# Mutational analysis of a minibinder against an ArgK family GTPase

The starting design is a 64-residue minibinder that lays a helix and a strand against its target, annotated as putative periplasmic protein kinase ArgK and related GTPases of the G3E family.

Target sequence: MINAATLEDTVRRLRLGERATLARAMTLVESSHPRHQPLSTQLLDAIMPFTGNALRLGITGTPGAGKSTFLEAFGMLLIRHGLRVAVIAVDPSSPVSGGSILGDKTRMTELSRAESAFIRPVPSSGHLGGASQRARELMLLCEAAGFDVVIVETVGVGQSETEVAGMVDCFISLQIAGGGDDLQGIKKV

Starting binder sequence: MRRERRERRRIRVRRSGNGKGEFDDPIELLRPNLKELLKSKNVTINIRIDEDFVELEFISREKQ

Backbone model:
Amino acid sequence: MINAATLEDTVRRLRLGERATLARAMTLVESSHPRHQPLSTQLLDAIMPFTGNALRLGITGTPGAGKSTFLEAFGMLLIRHGLRVAVIAVDPSSPVSGGSILGDKTRMTELSRAESAFIRPVPSSGHLGGASQRARELMLLCEAAGFDVVIVETVGVGQSETEVAGMVDCFISLQIAGGGDDLQGIKKV
Amino acid sequence: MRRERRERRRIRVRRSGNGKGEFDDPIELLRPNLKELLKSKNVTINIRIDEDFVELEFISREKQ
Repeated sequence: MINAATLEDTVRRLRLGERATLARAMTLVESSHPRHQPLSTQLLDAIMPFTGNALRLGITGTPGAGKSTFLEAFGMLLIRHGLRVAVIAVDPSSPVSGGSILGDKTRMTELSRAESAFIRPVPSSGHLGGASQRARELMLLCEAAGFDVVIVETVGVGQSETEVAGMVDCFISLQIAGGGDDLQGIKKV
Repeated sequence: MRRERRERRRIRVRRSGNGKGEFDDPIELLRPNLKELLKSKNVTINIRIDEDFVELEFISREKQ
């Protein structure tokens, strides 16, 4: 349980990379209950000195562009280079955020099993502004927890994309000119 | 002048045209640029995939 008496211990455990503490902190920050807001603000304020050292990365793309396939492959590339990777999935159609794709174990299985990876879906039922603010706060927690790369996966349209682009150091946009088969067998020339 | 400077780099490779879709080609193009990517700020990477090519466009900006 996180409360004012345990806040310093929470921050210490968070910085040590304790996953249970990170998950509880995220639950507190995600809460819309008025009773939780002061503590959430205190927690975010307390971790701010330990943020800013990770690469903040946004990934977006047109529907059917293969974001989840790309994210799996890119995330594993980062893991193989010895980096700790956190993924915050804001897109409601994303394999990590809920909906029909989350049940597909083959798409994200390797990344989700990696000890150096952490994947957190963010429920978004059309409140993109609120979901973007939430993603910002979750990114800060991940940075304080020692992740080297923090990835926000989003729907590639409108205001949500613009808001995410303002939160990140690097933004990756995936675009397909044709159908779902356009990603097949691509080699360098 | 008060304009932000933009630098653009493009990497473009011809698609093999065979087999099922795998996302390996964009990753293979990113692999040699990973070290620079990890140090970068204010970078956009547009990955465009069409019938003939996979293209990565790196757009970087310097802010005043």

The binder's second strand pairs with the target's backbone between Asp169 and Ala177. Its helix presents Ile27, Leu30, Leu34, Leu37 and Leu38 to a largely hydrophobic target surface that includes Phe70, Phe74, Leu77, Leu78 and Leu83.

All structures and binding changes are computed predictions, not laboratory measurements. Each round mutates the best design so far, called the template, and is compared with it.

## Round 1: Arg15Tyr and Leu38Met

Binder loop residue Arg15 has no stable target contact, while helical Leu38 rests against target Leu83. The pair is predicted to destabilize the complex severely, and the template stands. The variant cannot be placed reliably, so its contacts are unknown. Flexible methionine may fit less well than leucine, but neither mutation is tested alone.

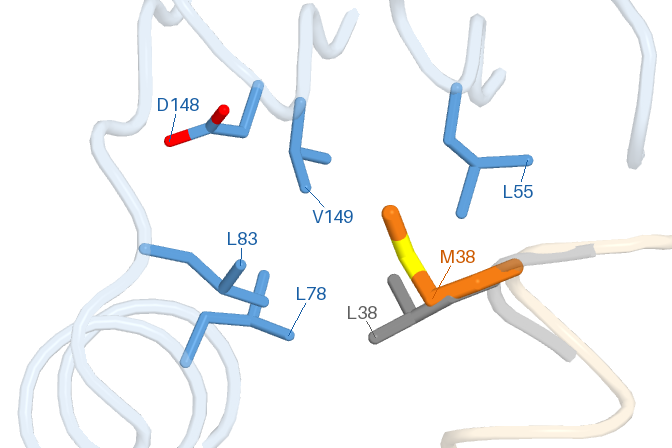
Leu38Met, with the old side chain in gray, the new one in orange, and target Leu55, Leu78, Leu83, Asp148 and Val149 in blue. These views use one predicted model apiece and draw its polar contacts as dashes; only those that persist from model to model count as bonds in the text.

## Round 2: Arg31Glu

Arg31, on the binder helix, lies against target Leu77. The mutant outperforms the template in silico and replaces it. Glu31 keeps that contact and hydrogen bonds to target His81, while the pose shifts and binder Leu34 leaves target Leu77. A carboxylate probably suits the histidine better than a positively charged arginine does.

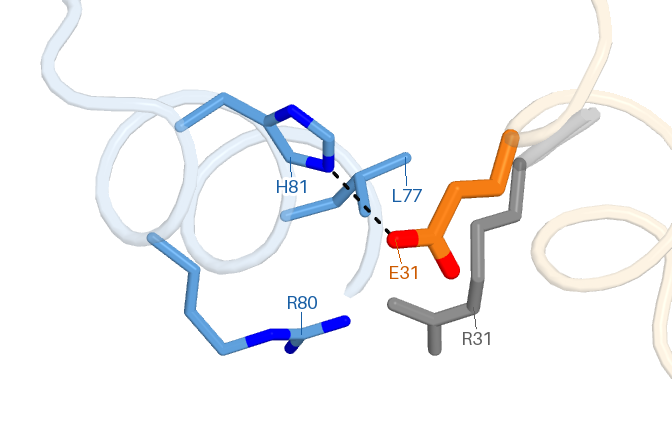
Arg31Glu with target Leu77, Arg80 and His81.

## Round 3: Ser40Lys and Arg48Tyr

Binder loop residue Ser40 grazes target Leu55, Asp169 and Cys170, and strand residue Arg48 contacts target Gln175. The variant is predicted to bind more weakly and is dropped. Lys40 loses the light contact with Cys170, although Tyr48 adds target Lys187 and binder Leu34 gains target Phe74. These contacts do not readily explain the decline.

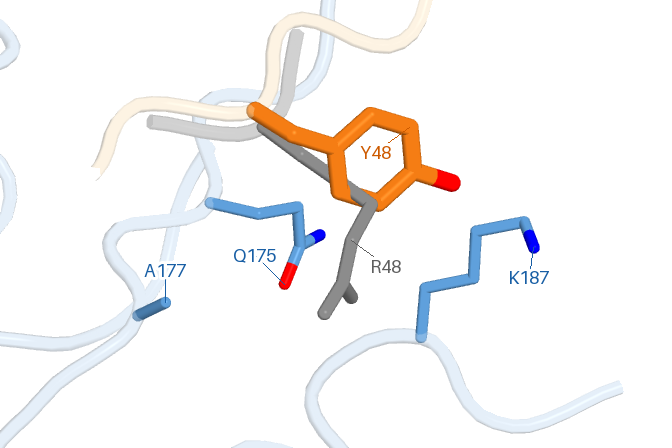
Arg48Tyr with target Gln175, Ala177 and Lys187.

## Round 4: Leu34Asn and Glu51Met

On the binder helix, Leu34 meets target Leu78 and His81, whereas loop residue Glu51 has no consistent partner. These mutations are expected to reduce affinity sharply and are discarded. No dependable binding mode emerges. Placing polar asparagine in the helix's hydrophobic face is the likelier cause, though Glu51Met cannot be excluded.

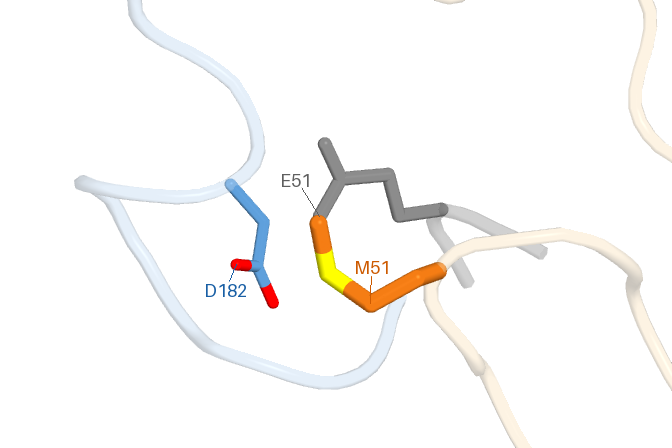
Glu51Met with target Asp182, the variant superimposed on the earlier design's pose.

## Round 5: Glu22Ile and Ser40Ala

Both positions lie in binder loops: Glu22 makes no lasting contact, and Ser40 skims target Leu55, Asp169 and Cys170. The variant is predicted to bind more tightly and becomes the template. Ile22 and neighboring Phe23 both gain contact with target Ile176, while Ala40 keeps serine's light contacts. An extended hydrophobic patch is a plausible reason, although the benefit belongs to the pair.

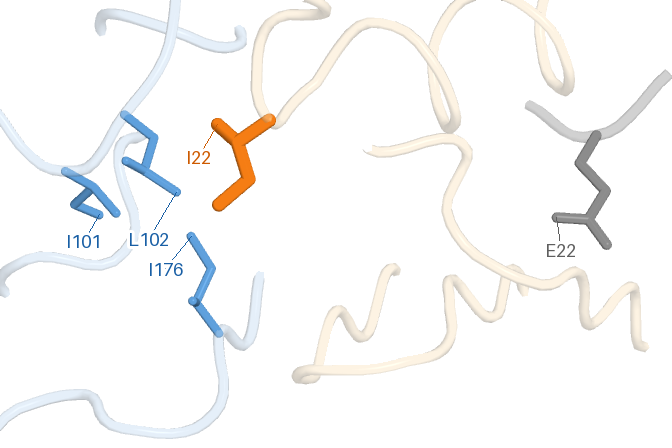
Glu22Ile with target Ile101, Leu102 and Ile176, the old binder superimposed on the new pose.

## Round 6: Asn18Gly

Asn18 occupies a binder loop and does not steadily engage the target. Predicted binding is essentially unchanged, so the template is retained. Gly18 also finds no partner, which probably explains the tolerance, even though binder Phe23 loses contact with target Ile176.

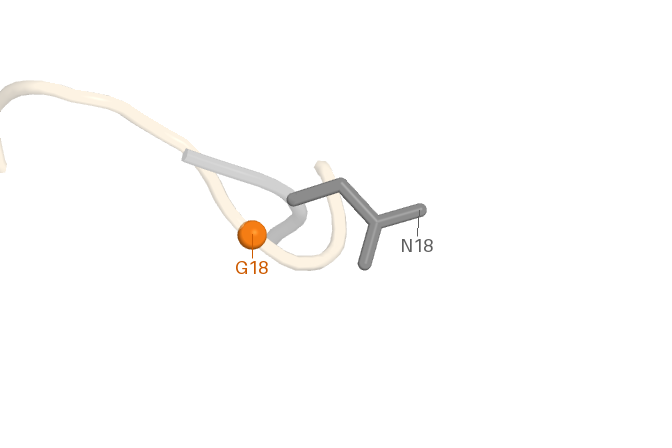
Asn18Gly, with no target residue near enough to draw.

## Round 7: Phe23Leu and Glu31His

Binder loop residue Phe23 nestles among target Gly66, Thr69, Phe70, Leu174 and Ile176. Helical Glu31 touches target Leu77 and hydrogen bonds to His81. The double mutant underperforms in silico and is set aside.

Both new side chains keep the same neighbors, but the hydrogen bond disappears. Binder Ile22 and Lys41 also lose their packing against target Ile176 and Asp169, respectively. The missing bond, the smaller side chain at position 23, or both may be responsible.

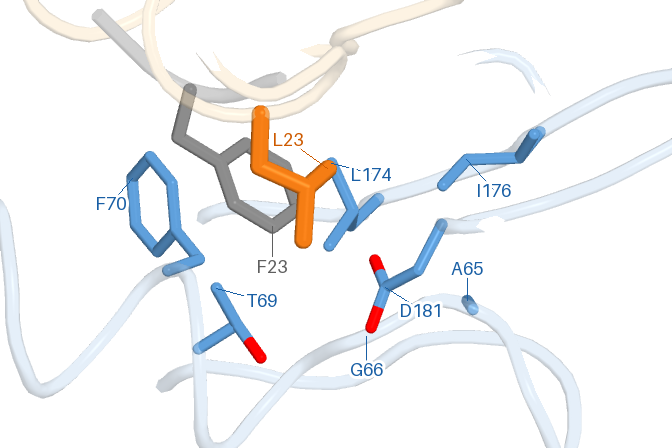
Phe23Leu with target residues including Gly66, Thr69, Phe70, Leu174 and Ile176.

## Round 8: Pro26Ala and Leu37Ile

Within the binder helix, Pro26 lacks a regular target contact, and Leu37 sits against target Phe74 and Cys170. Together the mutations are predicted to stabilize the complex, and both enter the template.

Ala26 remains unengaged and Ile37 only brushes target Leu55 and Cys170, but binder Leu34 gains target Phe74 and binder Ala40 gains Cys170. The benefit may be indirect: removing proline's backbone constraint or changing the branching at position 37 could let nearby residues settle better.

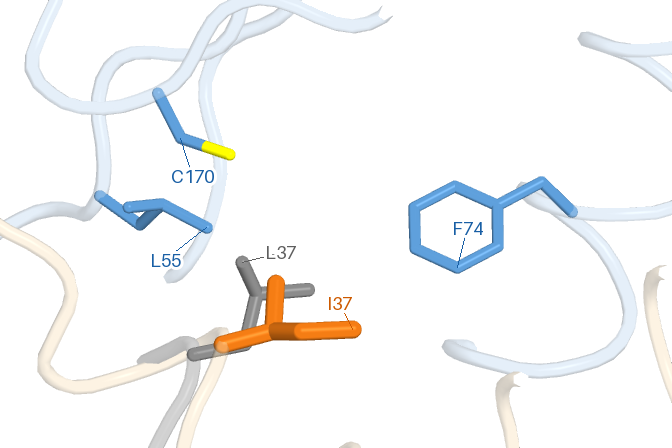
Leu37Ile with target Leu55, Phe74 and Cys170.

## Round 9: Asn46Thr

Asn46, on the binder strand, makes marginal contact with target Ser173. Expected affinity stays about level, and the mutation is not kept. Thr46 meets target Gln175, while target Ile176 gains binder Ile49 and loses binder Ile22. These changes may offset one another.

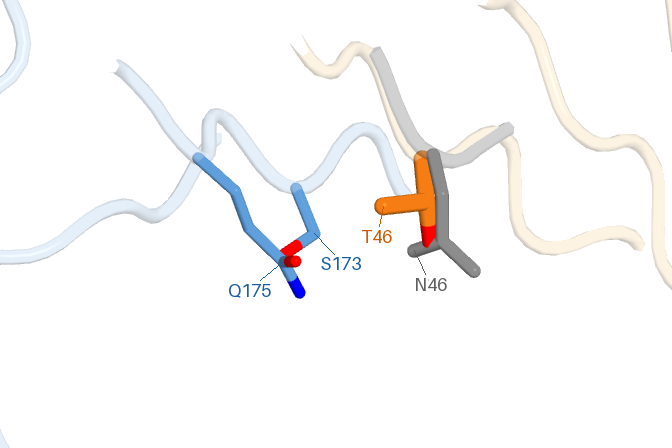
Asn46Thr with target Ser173 and Gln175.

## Round 10: Phe23Tyr and Glu51Tyr

In the binder loops, Phe23 contacts the target patch around Phe70, Leu174 and Ile176, and Glu51 now grazes target Ile186. The variant performs comparably in silico, leaving the template in place. Tyr23 hydrogen bonds to the backbone of target Ala65 but loses Ile176. Tyr51 skims target Gly178 and Leu183, and binder Arg48 loses its packing against target Gln175. The new bond may merely compensate for lost packing.

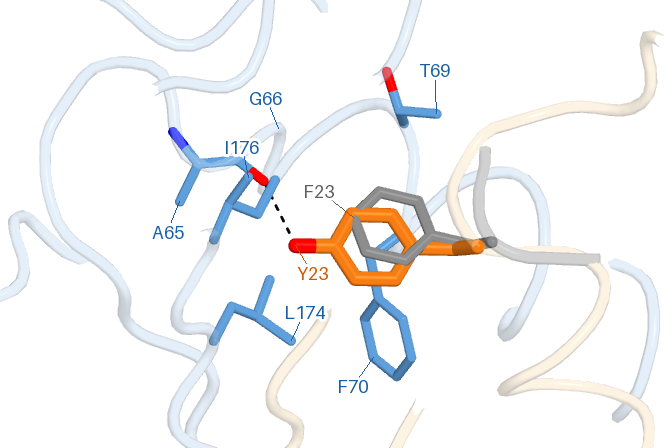
Phe23Tyr with target Ala65, Gly66, Thr69, Phe70, Leu174 and Ile176.

## Round 11: Lys35Asp and Lys41Glu

Lys35 on the binder helix has no persistent target partner, while loop residue Lys41 forms a salt bridge with target Asp169. The variant is predicted to bind about as tightly and is not adopted. Asp35 stays unengaged, Glu41 hardly reaches Asp169, and binder Ala40 loosens from target Cys170. The salt bridge seems to contribute little, as is common for ion pairs exposed to water.

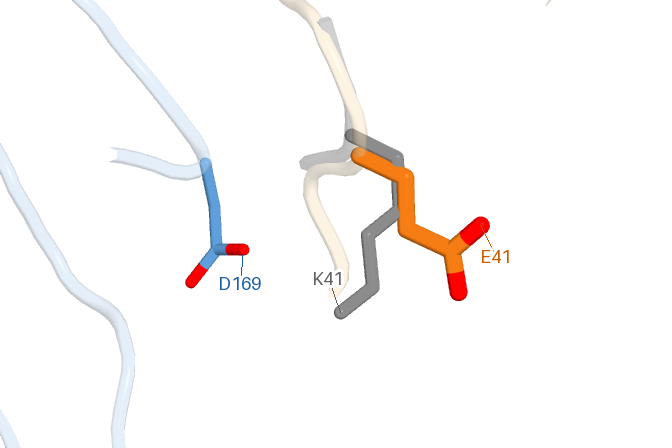
Lys41Glu with target Asp169.

## Round 12: Pro32Glu and Asn46Thr

Binder helix residue Pro32 makes no sustained contact, and strand residue Asn46 lightly touches target Ser173. Predicted stability of the complex is similar, and the template stands. Glu32 finds no partner, and Thr46 again meets target Gln175. Binder Ile27 and Thr44 gain target Phe70 and Phe171, respectively, while binder Leu34 loses target Phe74, suggesting that packing is simply redistributed.

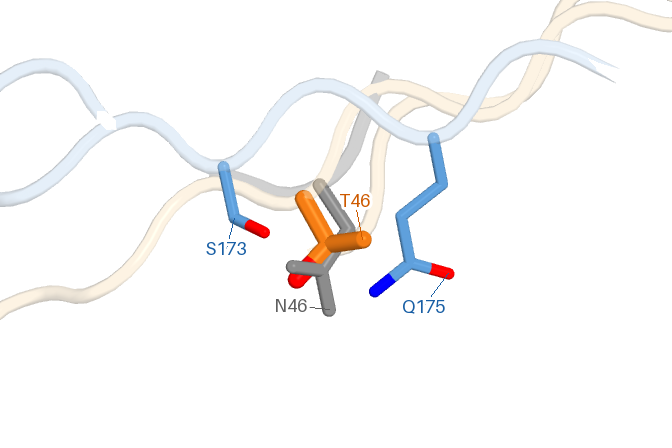
Asn46Thr beside target Ser173 and Gln175.

## Round 13: Lys35Asp

This mutation alone reverses the charge of binder Lys35, a helix residue without a stable target contact. No appreciable change in affinity is expected, and the template keeps lysine. Asp35 likewise contacts nothing consistently, so charge here probably matters little.

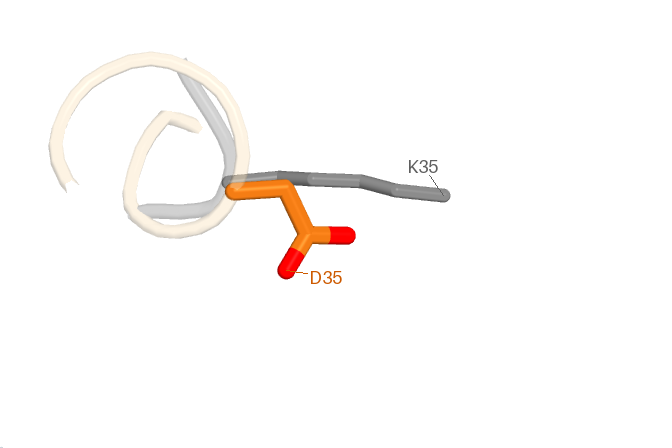
Lys35Asp, with no target residue within drawing distance.

## Round 14: Val43Met and Ile47Ala

Both binder strand residues hydrogen bond to the target backbone. Val43 also touches target Cys170, and Ile47 lies against target Phe70, Ile172 and Leu174. In silico the variant roughly matches the template, which is retained.

Met43 preserves valine's contacts, whereas Ala47 keeps only its backbone bonds. Binder Phe23 loses target Leu174, binder Ala40 loses Cys170, and the Lys41 salt bridge breaks. The contacts do not explain why these losses are tolerated, though intact strand pairing or compensation by methionine may help.

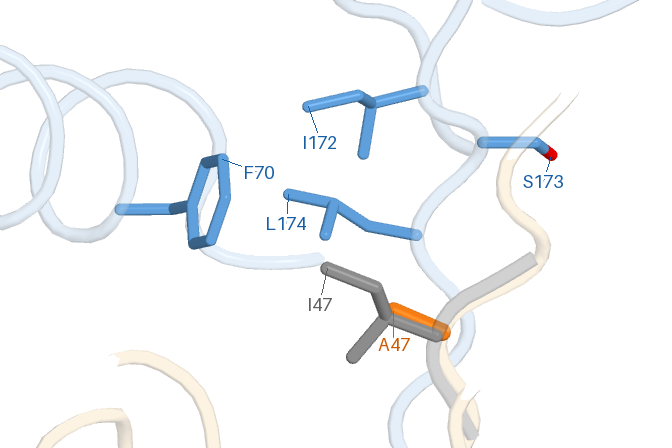
Ile47Ala with target Phe70, Ile172, Ser173 and Leu174.

## Round 15: Asn18Gly

Binder loop residue Asn18 still has no regular partner in the current template. The mutation is predicted to be neutral and is not carried forward. Gly18 adds no contact, consistent with a position outside the interface.

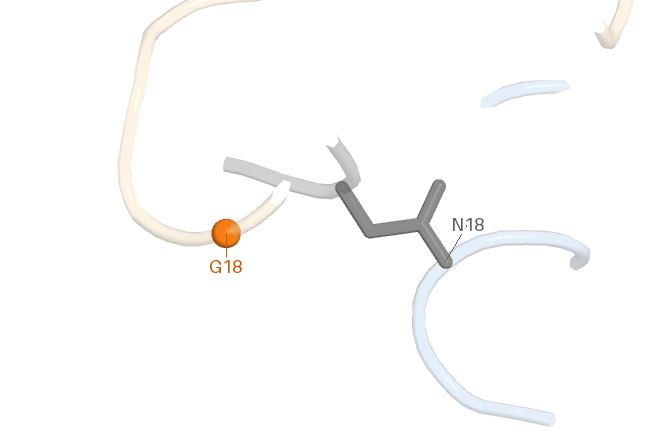
Asn18Gly, the old binder superimposed on the new pose, with no target residue close enough to show.

## Round 16: Leu30Ile and Thr44Ser

Leu30 on the binder helix rests on target Phe70 and Phe74, and strand residue Thr44 brushes target Phe171. The pair is expected to reduce affinity and is rejected. Both replacements keep these contacts, but binder Leu34 loses target Phe74. That loss is tolerated in round 12, so backbone preferences may matter more: isoleucine favors helices less than leucine does, and serine favors strands less than threonine does.

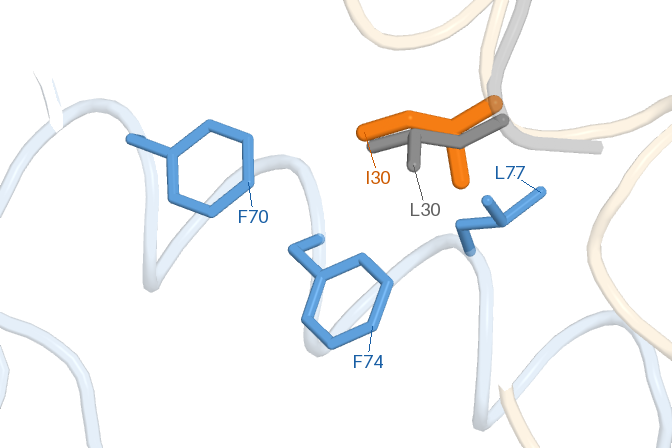
Leu30Ile with target Phe70, Phe74 and Leu77.

## Round 17: Ile27Trp and Glu51Leu

Binder helix residue Ile27 fits against target Ala73, Phe74 and Leu77, while loop residue Glu51 just reaches target Ile186. The variant is predicted to bind far more weakly, and the template is unchanged. Trp27 trades Leu77 for target Phe70, Leu51 has no lasting contact, and binder Val43 loses its packing with target Cys170. The bulky indole may disturb the seating of the helix, although its effect is not isolated.

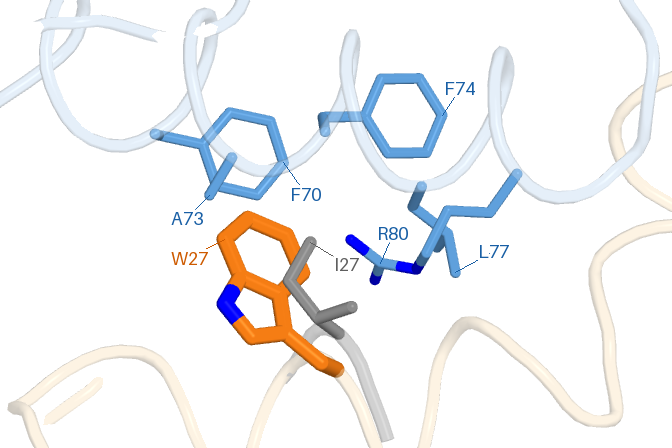
Ile27Trp with target Phe70, Ala73, Phe74, Leu77 and Arg80.

## Round 18: Ile22Tyr and Asn46Ser

Binder loop residue Ile22 contacts target Ile176 and Ile186, and strand residue Asn46 skims target Ser173. This variant underperforms in silico and is not retained. Tyr22 holds neither isoleucine, while Ser46 lightly touches target Ser173 and Gln175. Lost aliphatic packing at position 22 is a plausible cause, but serine could also weaken the strand.

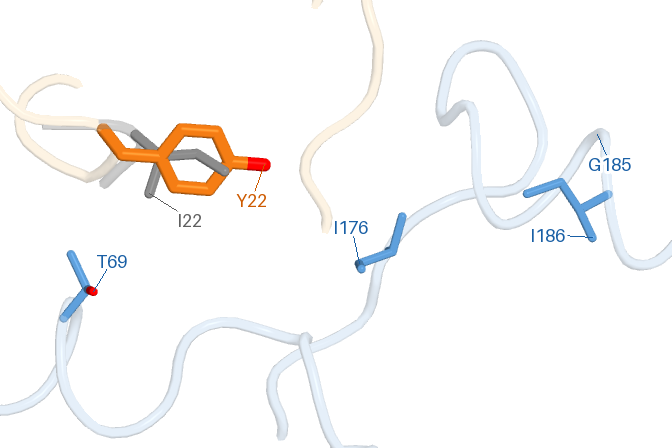
Ile22Tyr with target Thr69, Ile176, Gly185 and Ile186.

## Final design: Glu22Ile, Pro26Ala, Arg31Glu, Leu37Ile and Ser40Ala

The best design is the template established in round 8. It far outperforms the starting design in silico, and its interface is predicted with confidence.

Final binder sequence: MRRERRERRRIRVRRSGNGKGIFDDAIELLEPNLKEILKAKNVTINIRIDEDFVELEFISREKQ

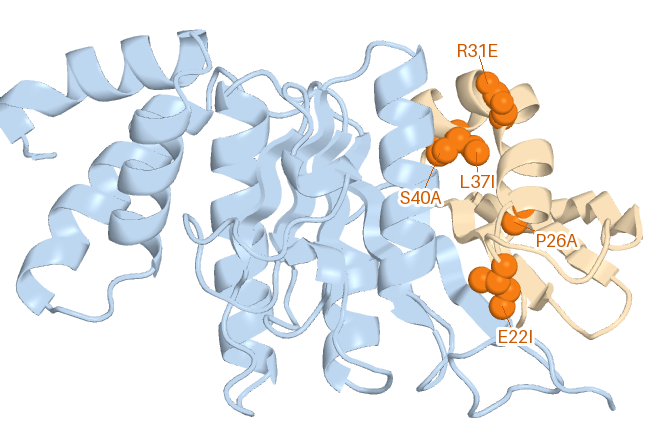
The final complex, with the target in pale blue, the binder in pale orange and side chains that differ from the start as orange spheres.

## What the predictions favor

The predictions favor a binder whose residues 42, 43, 45, 47 and 49 pair with the target backbone from Asp169 to Ala177, beside a helix with aliphatic side chains at 27, 30, 34 and 38 covering target Phe70, Phe74 and nearby leucines. Glutamate at binder position 31, bonded to target His81, is the only improvement traced to a single mutation. In the binder loop, isoleucine at 22 and an aromatic ring at 23 appear to suit the patch around target Ile176. Ile22 with Ala40, and Ala26 with Ile37, are supported only as pairs.

Binder positions 18, 32, 35 and 41 tolerate the changes tried, as does the strand with Asn46Thr or with Val43Met and Ile47Ala together. The largest predicted losses all involve the helix's hydrophobic face, in variants carrying bulky tryptophan at 27, polar asparagine at 34 or methionine at 38. Smaller losses accompany Leu30Ile, Ile22Tyr, Phe23Leu with Glu31His, and Ser40Lys with Arg48Tyr. All come from double mutants, so individual blame is uncertain, but the predictions favor preserving the size, shape and nonpolar character of that face while improving contacts at its edges.